Changing a minibinder against a DUF484 family protein

A tyrosine sits in a loop just past a short strand of the target, a DUF484 family protein from Craterilacuibacter (the sequence may be one domain of it). That tyrosine, the strand and the nearby loops and helices form the site for a 65-residue minibinder with two helices. All structures and binding changes here come from computation, and none has been checked by measurement.

Target sequence: MQSEEVLDFLLNNPEFIRQKTEEFGWLHPKDQVIIPFAEQRIRQLQSQNTEIKRQLAQLQQQAQENEVLLDRMHQLTLSLLPRHSTNACVQAALDCFEQQFGLNRVLIRLWGSSQLAPNLRASTVLQQQAHKLHAPSCGHYASEELVACFLPEPVLQSFAKLSLRSPDGEAFGLLVIASEDTDRFSPELDTHYLAQIGTILSHALWHSMSTCQ

Starting binder: SMTPEERRKYLEEVDLQNDYDIEDLEEYIEELEAAGKLTPEKREDIEKPIRPYKRARRKNRKKLQ

At the start, binder helix 1 runs along the site, with Y10 at target D190, T191 and H192, Q17 and D21 at the stretch from target L133 to S137, and L25 and Y28 at that tyrosine, target Y141. Helix 2 covers target G139, H140, P187 and E188. Each design makes one change to the current lead, which is initially the starting binder.

Design 1. The Y20F form of the binder is predicted to grip the target far less tightly. Y20, in helix 1, only grazes target K132, and with phenylalanine there the complex cannot be modelled reliably. The change removes just a hydroxyl, and the contacts do not explain so large an effect. Y20 stays.

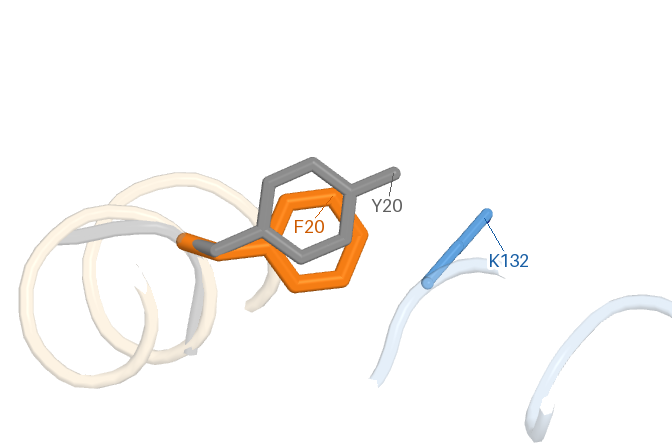
Y20F beside target K132, with the old side chain in gray, the new one in orange and target residues in blue. These views use one predicted model apiece and draw its polar contacts as dashes; the text goes by what most predictions agree on, which may be fewer bonds.

Design 2. In silico, the Y10A variant's affinity declines sharply relative to the current lead. Y10, in helix 1, hydrogen bonds to target D190 and T191, including the T191 backbone, and lies against T191 and H192. With alanine, no dependable binding arrangement emerges. A methyl group probably leaves this patch uncovered, though the change removes ring and hydroxyl together and cannot say which matters. Y10 is retained.

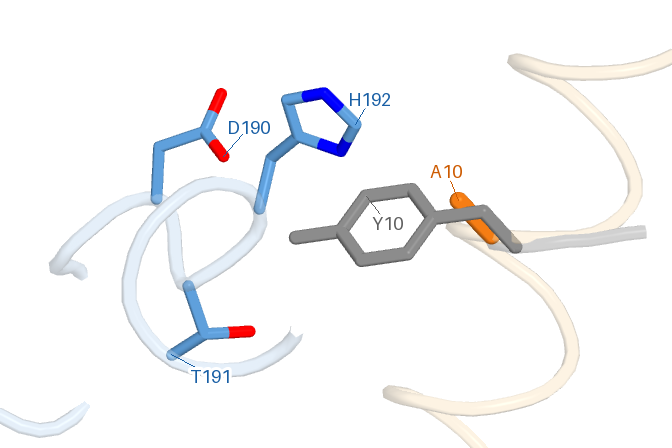
Y10A laid onto the earlier design's pose, with target D190, T191 and H192.

Design 3. Bottom line on Y28H: improved predicted binding. Y28, in helix 1, simply rests against target Y141, whereas histidine forms a hydrogen bond with it. The smaller ring, whose nitrogens can donate or accept such bonds, seems a better partner for the target tyrosine. Helix 2 may contribute as well, since binder P49, Y53 and R55 gain nonpolar contact with target H140, C138 and E188, respectively. The H28 design becomes the current lead.

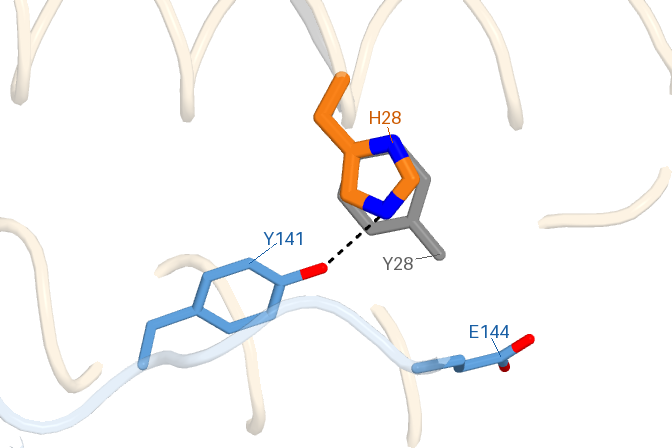
Y28H with target Y141 and E144.

Design 4. Expected affinity for the target after D21H: greatly reduced. D21, in helix 1, hydrogen bonds to S137 on the target's strand, and the histidine variant cannot be placed on the target with any certainty. A short carboxylate is a good acceptor for a serine hydroxyl. A bulkier, mostly neutral ring probably cannot reproduce that fit, so D21 stays.

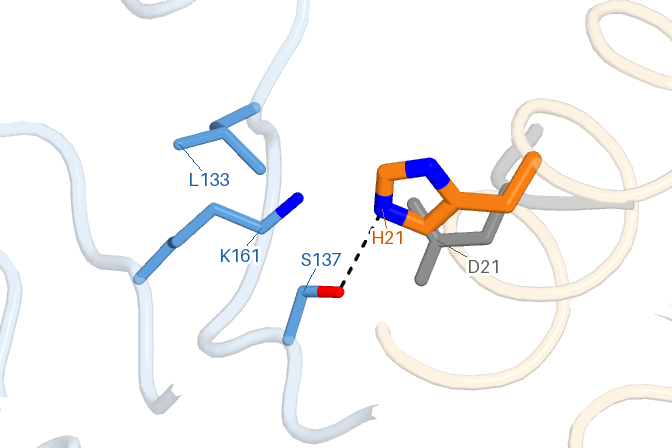
D21H with target L133, S137 and K161.

Design 5. The A56G form is modelled as holding the target much more loosely. A56, in helix 2, sets its methyl group against the target loop at P187 and E188. With glycine, the predicted complex is too uncertain to read. Losing the methyl would remove that close fit, and glycine also tends to destabilize helices, so either effect could be responsible. The current lead keeps A56.

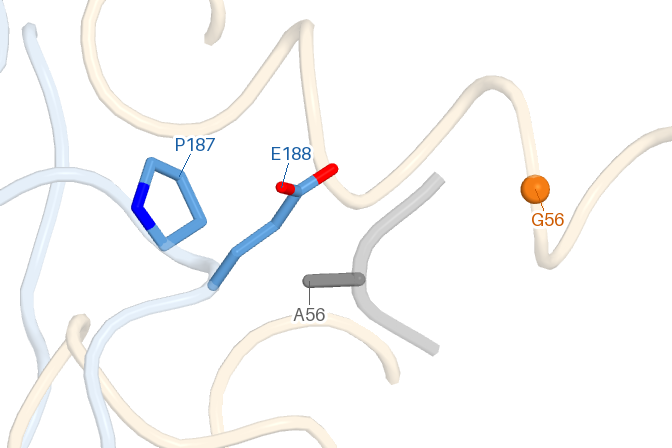
A56G laid onto the earlier design's pose, with target P187 and E188.

Design 6. The computed affinity of the P52L variant improves over the current lead. P52, in helix 2, sits against target H140 and P187, which leucine only brushes, so the gain seems to arise elsewhere. Binder I46 now meets target Y141, and binder Y53 hydrogen bonds to target S137 and the C138 backbone. In exchange, binder Y10 loses a hydrogen bond to the target H192 backbone, and the recent nonpolar contacts of binder P49 and R55 disappear. Proline lacks the backbone NH that a helix uses for hydrogen bonding, so replacing it may let helix 2 settle better. L52 is carried forward with H28.

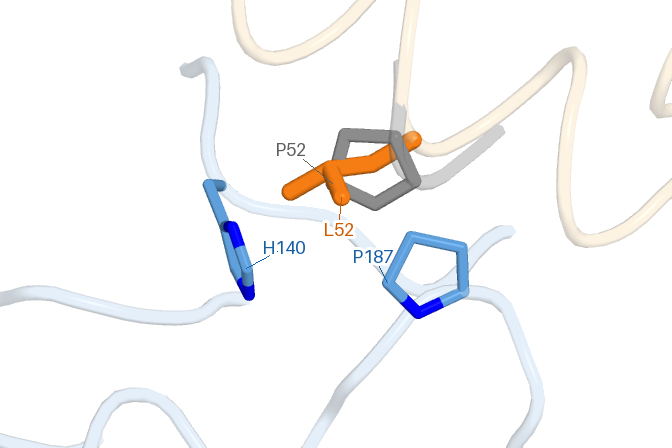
P52L with target H140 and P187.

Design 7. The verdict on V14Q: predicted binding is essentially unaffected. V14, in helix 1, has only glancing contact with target T191. Glutamine reaches further and hydrogen bonds to T191 and the backbone of target P136, but binder Y10 loses its contact with target H192. That loss, or the cost of ordering a flexible polar side chain, may cancel the new bonds. The change is not kept.

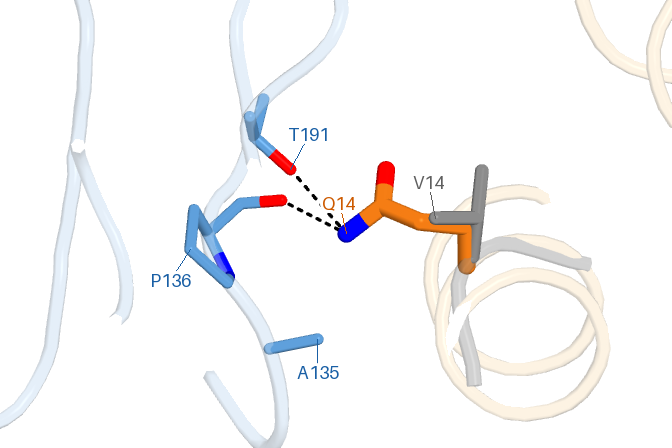
V14Q with target A135, P136 and T191.

Design 8. Predicted affinity after N18Y: improved. N18, in helix 1, makes no lasting contact with the target, while tyrosine hydrogen bonds to the backbone of target P187. The longer, stiffer side chain appears to bridge a gap that asparagine cannot, tying helix 1 to the loop that helix 2 already touches. Y18 joins H28 and L52 in the current lead.

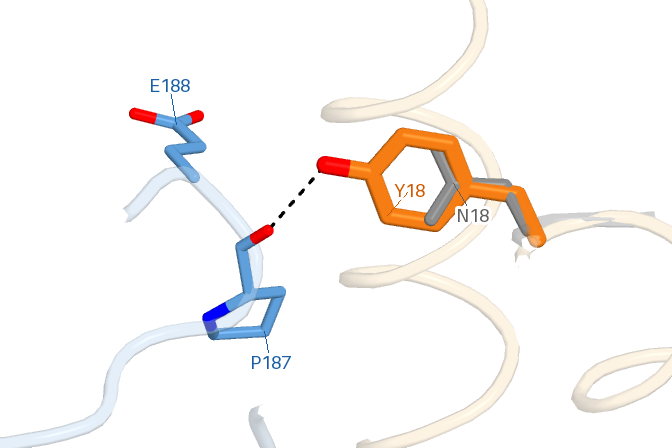
N18Y with target P187 and E188.

Design 9. The A56L form is expected to grip the target far less tightly. Leucine touches target P187 and E188, as alanine does, but its surroundings shift. Binder Y18 loses its bond to the P187 backbone, and binder Y53 loses both its bond to target S137 and its contact with G139. A new salt bridge from binder E27 to target K132 and firmer contact between binder L52 and target P187 do not compensate. The larger side chain probably wedges the surfaces out of alignment. A56 remains.

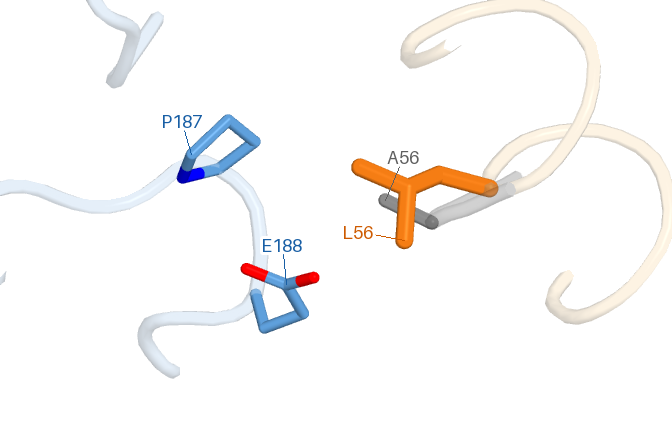
A56L with target P187 and E188.

Design 10. In silico, the Q17F variant's affinity falls far below that of the current lead. Q17, in helix 1, hydrogen bonds to the backbone of target K132, H134 and A135 while lying against L133 and A135. The phenylalanine variant yields no trustworthy model of the complex. An amide can both donate to and accept from exposed backbone, whereas a phenyl ring would likely cover those polar groups without satisfying them. Q17 stays.

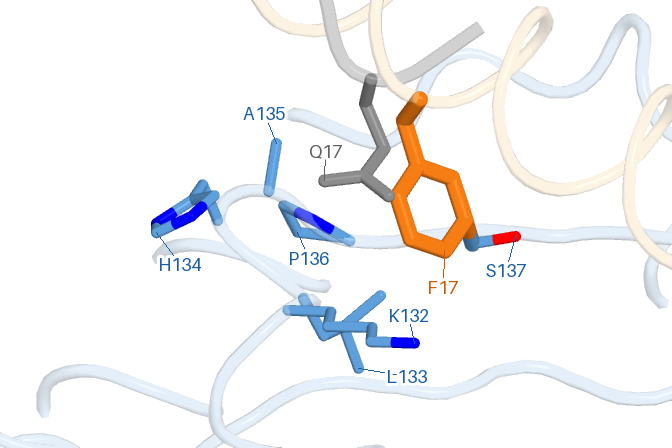
Q17F with the target stretch from K132 to S137.

Design 11. Bottom line on Y53Q: computed binding is about the same. Y53, in helix 2, hydrogen bonds to target S137 and the C138 backbone and covers C138, G139 and P187. Glutamine keeps only the P187 contact. The contacts do not explain why this costs so little, but it suggests that the strand bonds of Y53 are dispensable and may not account for the gain from P52L. The current lead keeps Y53.

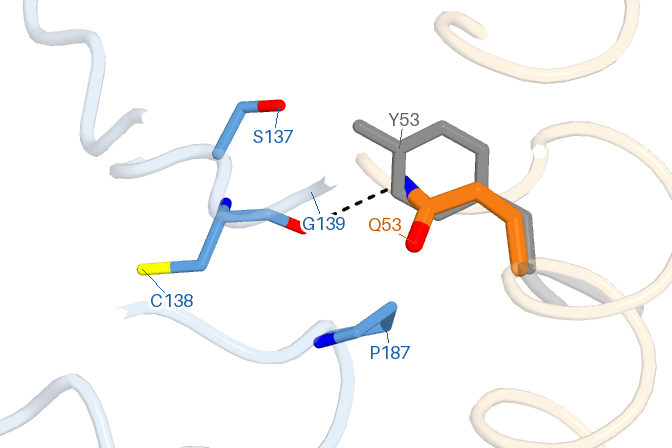
Y53Q with target S137, C138, G139 and P187.

Design 12. Modelled affinity after A56G, now in a binder that also carries L52 and Y18: greatly reduced. Where alanine fits against target P187 and E188, glycine only skims E188. Further away, binder M2 and Y10 lose contact with target H192, and Y10 loses its bond to D190. Binder Y10, L16 and Q17 pick up contacts with target A195, H134 and S137, respectively. The missing methyl seems to let the whole binder shift into a poorer position. A56 is retained.

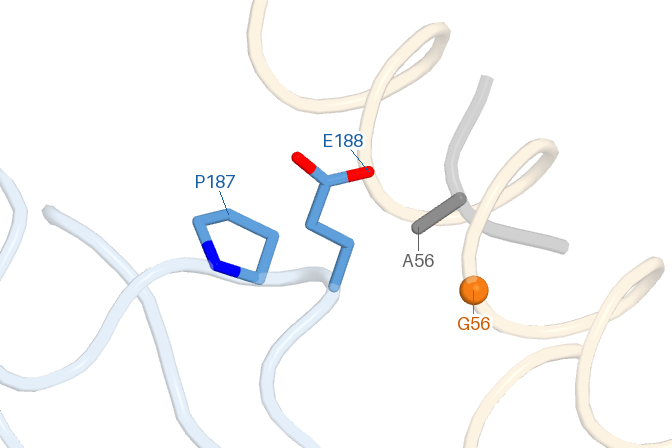
A56G with target P187 and E188.

Design 13. The Y10F form is predicted to hold the target about as tightly as the current lead. Phenylalanine gives up the hydrogen bonds to target D190 and T191 but lies against T191 and H192. Set beside Y10A, this points to the ring as the important part of the residue. The hydroxyl's bonds may do little more than replace bonds to water. With no gain, Y10 stays.

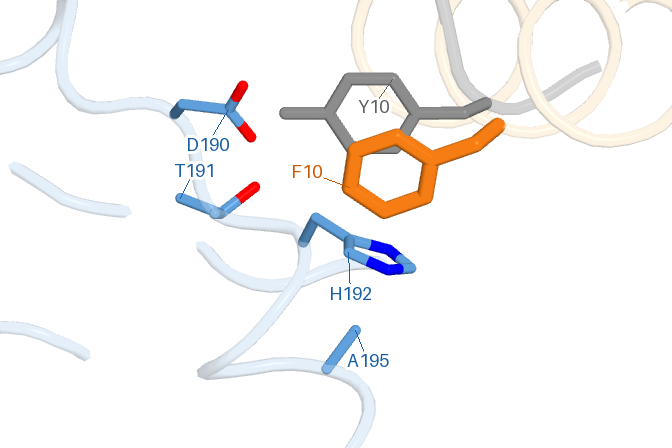
Y10F with target D190, T191, H192 and A195.

Design 14. The D45K variant's computed affinity is on par with the current lead. In helix 2, aspartate and lysine alike make only marginal contact with target Y141. Reversing the charge probably matters little because the position lies at the rim of the interface, without a charged partner on the target. The change is dropped.

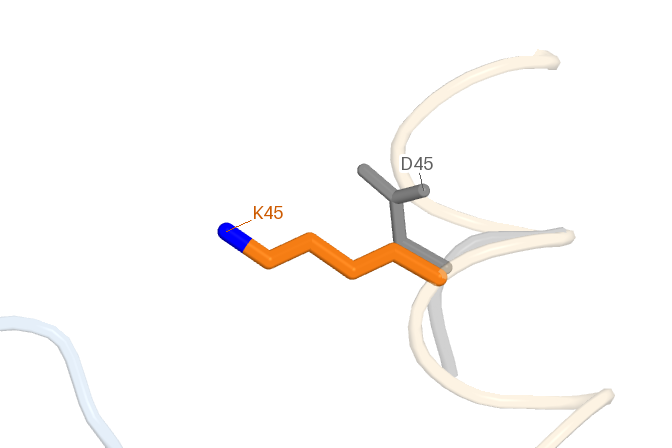
D45K, with no target residue close enough to be drawn.

Design 15. The verdict on Y53W: little change in predicted binding. Tryptophan keeps the hydrogen bond to the target C138 backbone and the contacts with G139 and P187, but loses the S137 bond and the nonpolar contact with C138. Tyrosine, glutamine and tryptophan all reach P187 and fare similarly, so this position appears tolerant of quite different side chains. Y53 remains.

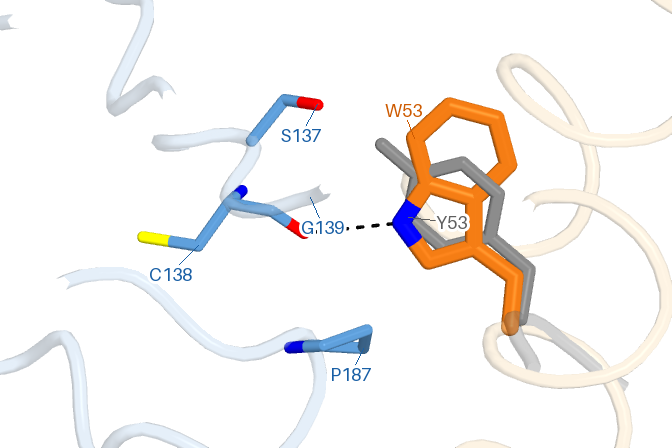
Y53W with target S137, C138, G139 and P187.

Design 16. Expected affinity after A56N: much reduced. The alanine against target P187 and E188 gives way to a larger, polar side chain, and the binder's position on the target becomes uncertain. With glycine, leucine and asparagine all faring badly, the likely reading is that this spot needs a methyl group and has room for little more. A56 stays.

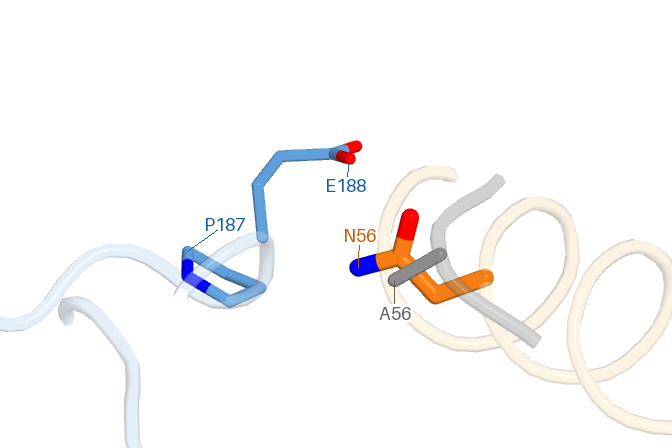
A56N with target P187 and E188.

Design 17. The L52Y form is modelled as gripping the target just about as tightly. Tyrosine lies against target H140 and P187, which leucine hardly reaches, yet the fuller contact brings no clear benefit. Proline touches both residues too, so coverage of this patch does not seem to be what separates the variants. The current lead keeps L52.

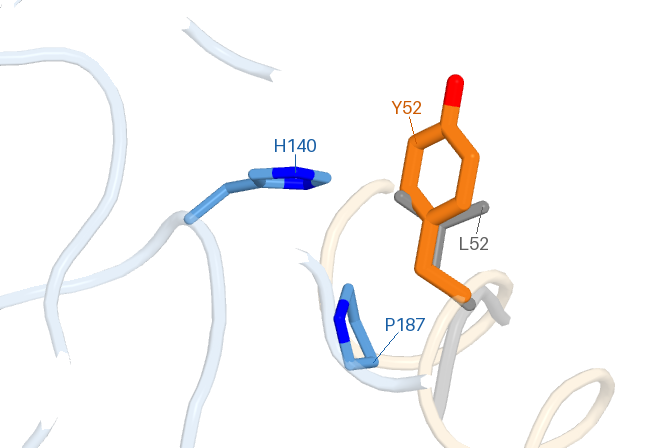
L52Y with target H140 and P187.

Design 18. In silico, the L52I variant's affinity declines relative to the current lead. Isoleucine rests on target P187 and loses leucine's faint contact with H140. It has the same atoms as leucine but branches next to the backbone, which is less comfortable in a helix. Since proline also trails leucine while tyrosine matches it, the effect on the shape of helix 2 may matter more here than direct contact. L52 is retained.

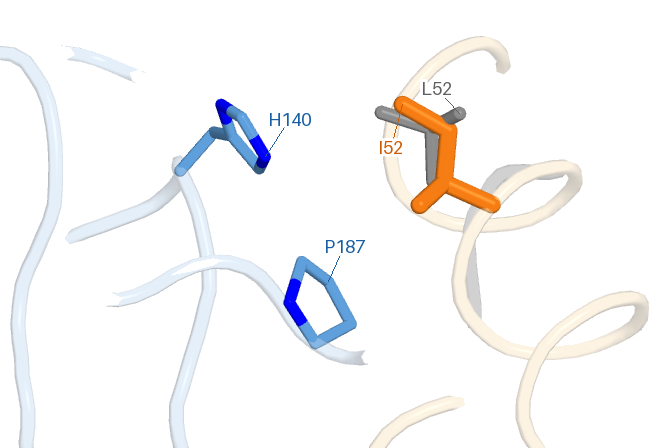
L52I with target H140 and P187.

The best design overall is the one from design 8, carrying N18Y, Y28H and P52L. It is predicted to bind far better than the starting binder, and its interface is modelled with confidence.

Final binder: SMTPEERRKYLEEVDLQYDYDIEDLEEHIEELEAAGKLTPEKREDIEKPIRLYKRARRKNRKKLQ

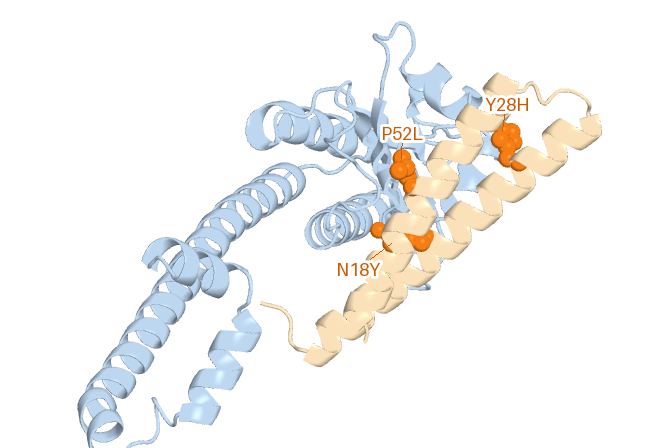
The whole final complex, with the target in pale blue, the binder in pale orange and the side chains that differ from the start as orange spheres.

For this target, the predictions favor a helix 1 that pairs well-placed polar groups with the site: glutamine at binder position 17 for the backbone around target H134, aspartate at 21 for target S137, tyrosine at 18 for the target P187 backbone, and histidine at 28 for target Y141. Position 10 needs an aromatic ring against target H192, with the hydroxyl optional. Tyrosine is preferred to phenylalanine at 20, for reasons that remain unclear. Salt bridges from binder D24, K42 and K59 to target K132, E144 and E188 also appear in the final model, but no change tests them.

On helix 2, the predictions favor alanine at 56, against target P187 and E188, and leucine or tyrosine at 52. Positions 45 and 53, like 14 on helix 1, tolerate the alternatives tried. The changes to avoid are removing the ring at 10, putting a ring in place of the polar side chain at 17 or 21, using proline or isoleucine at 52, and making residue 56 either smaller or larger.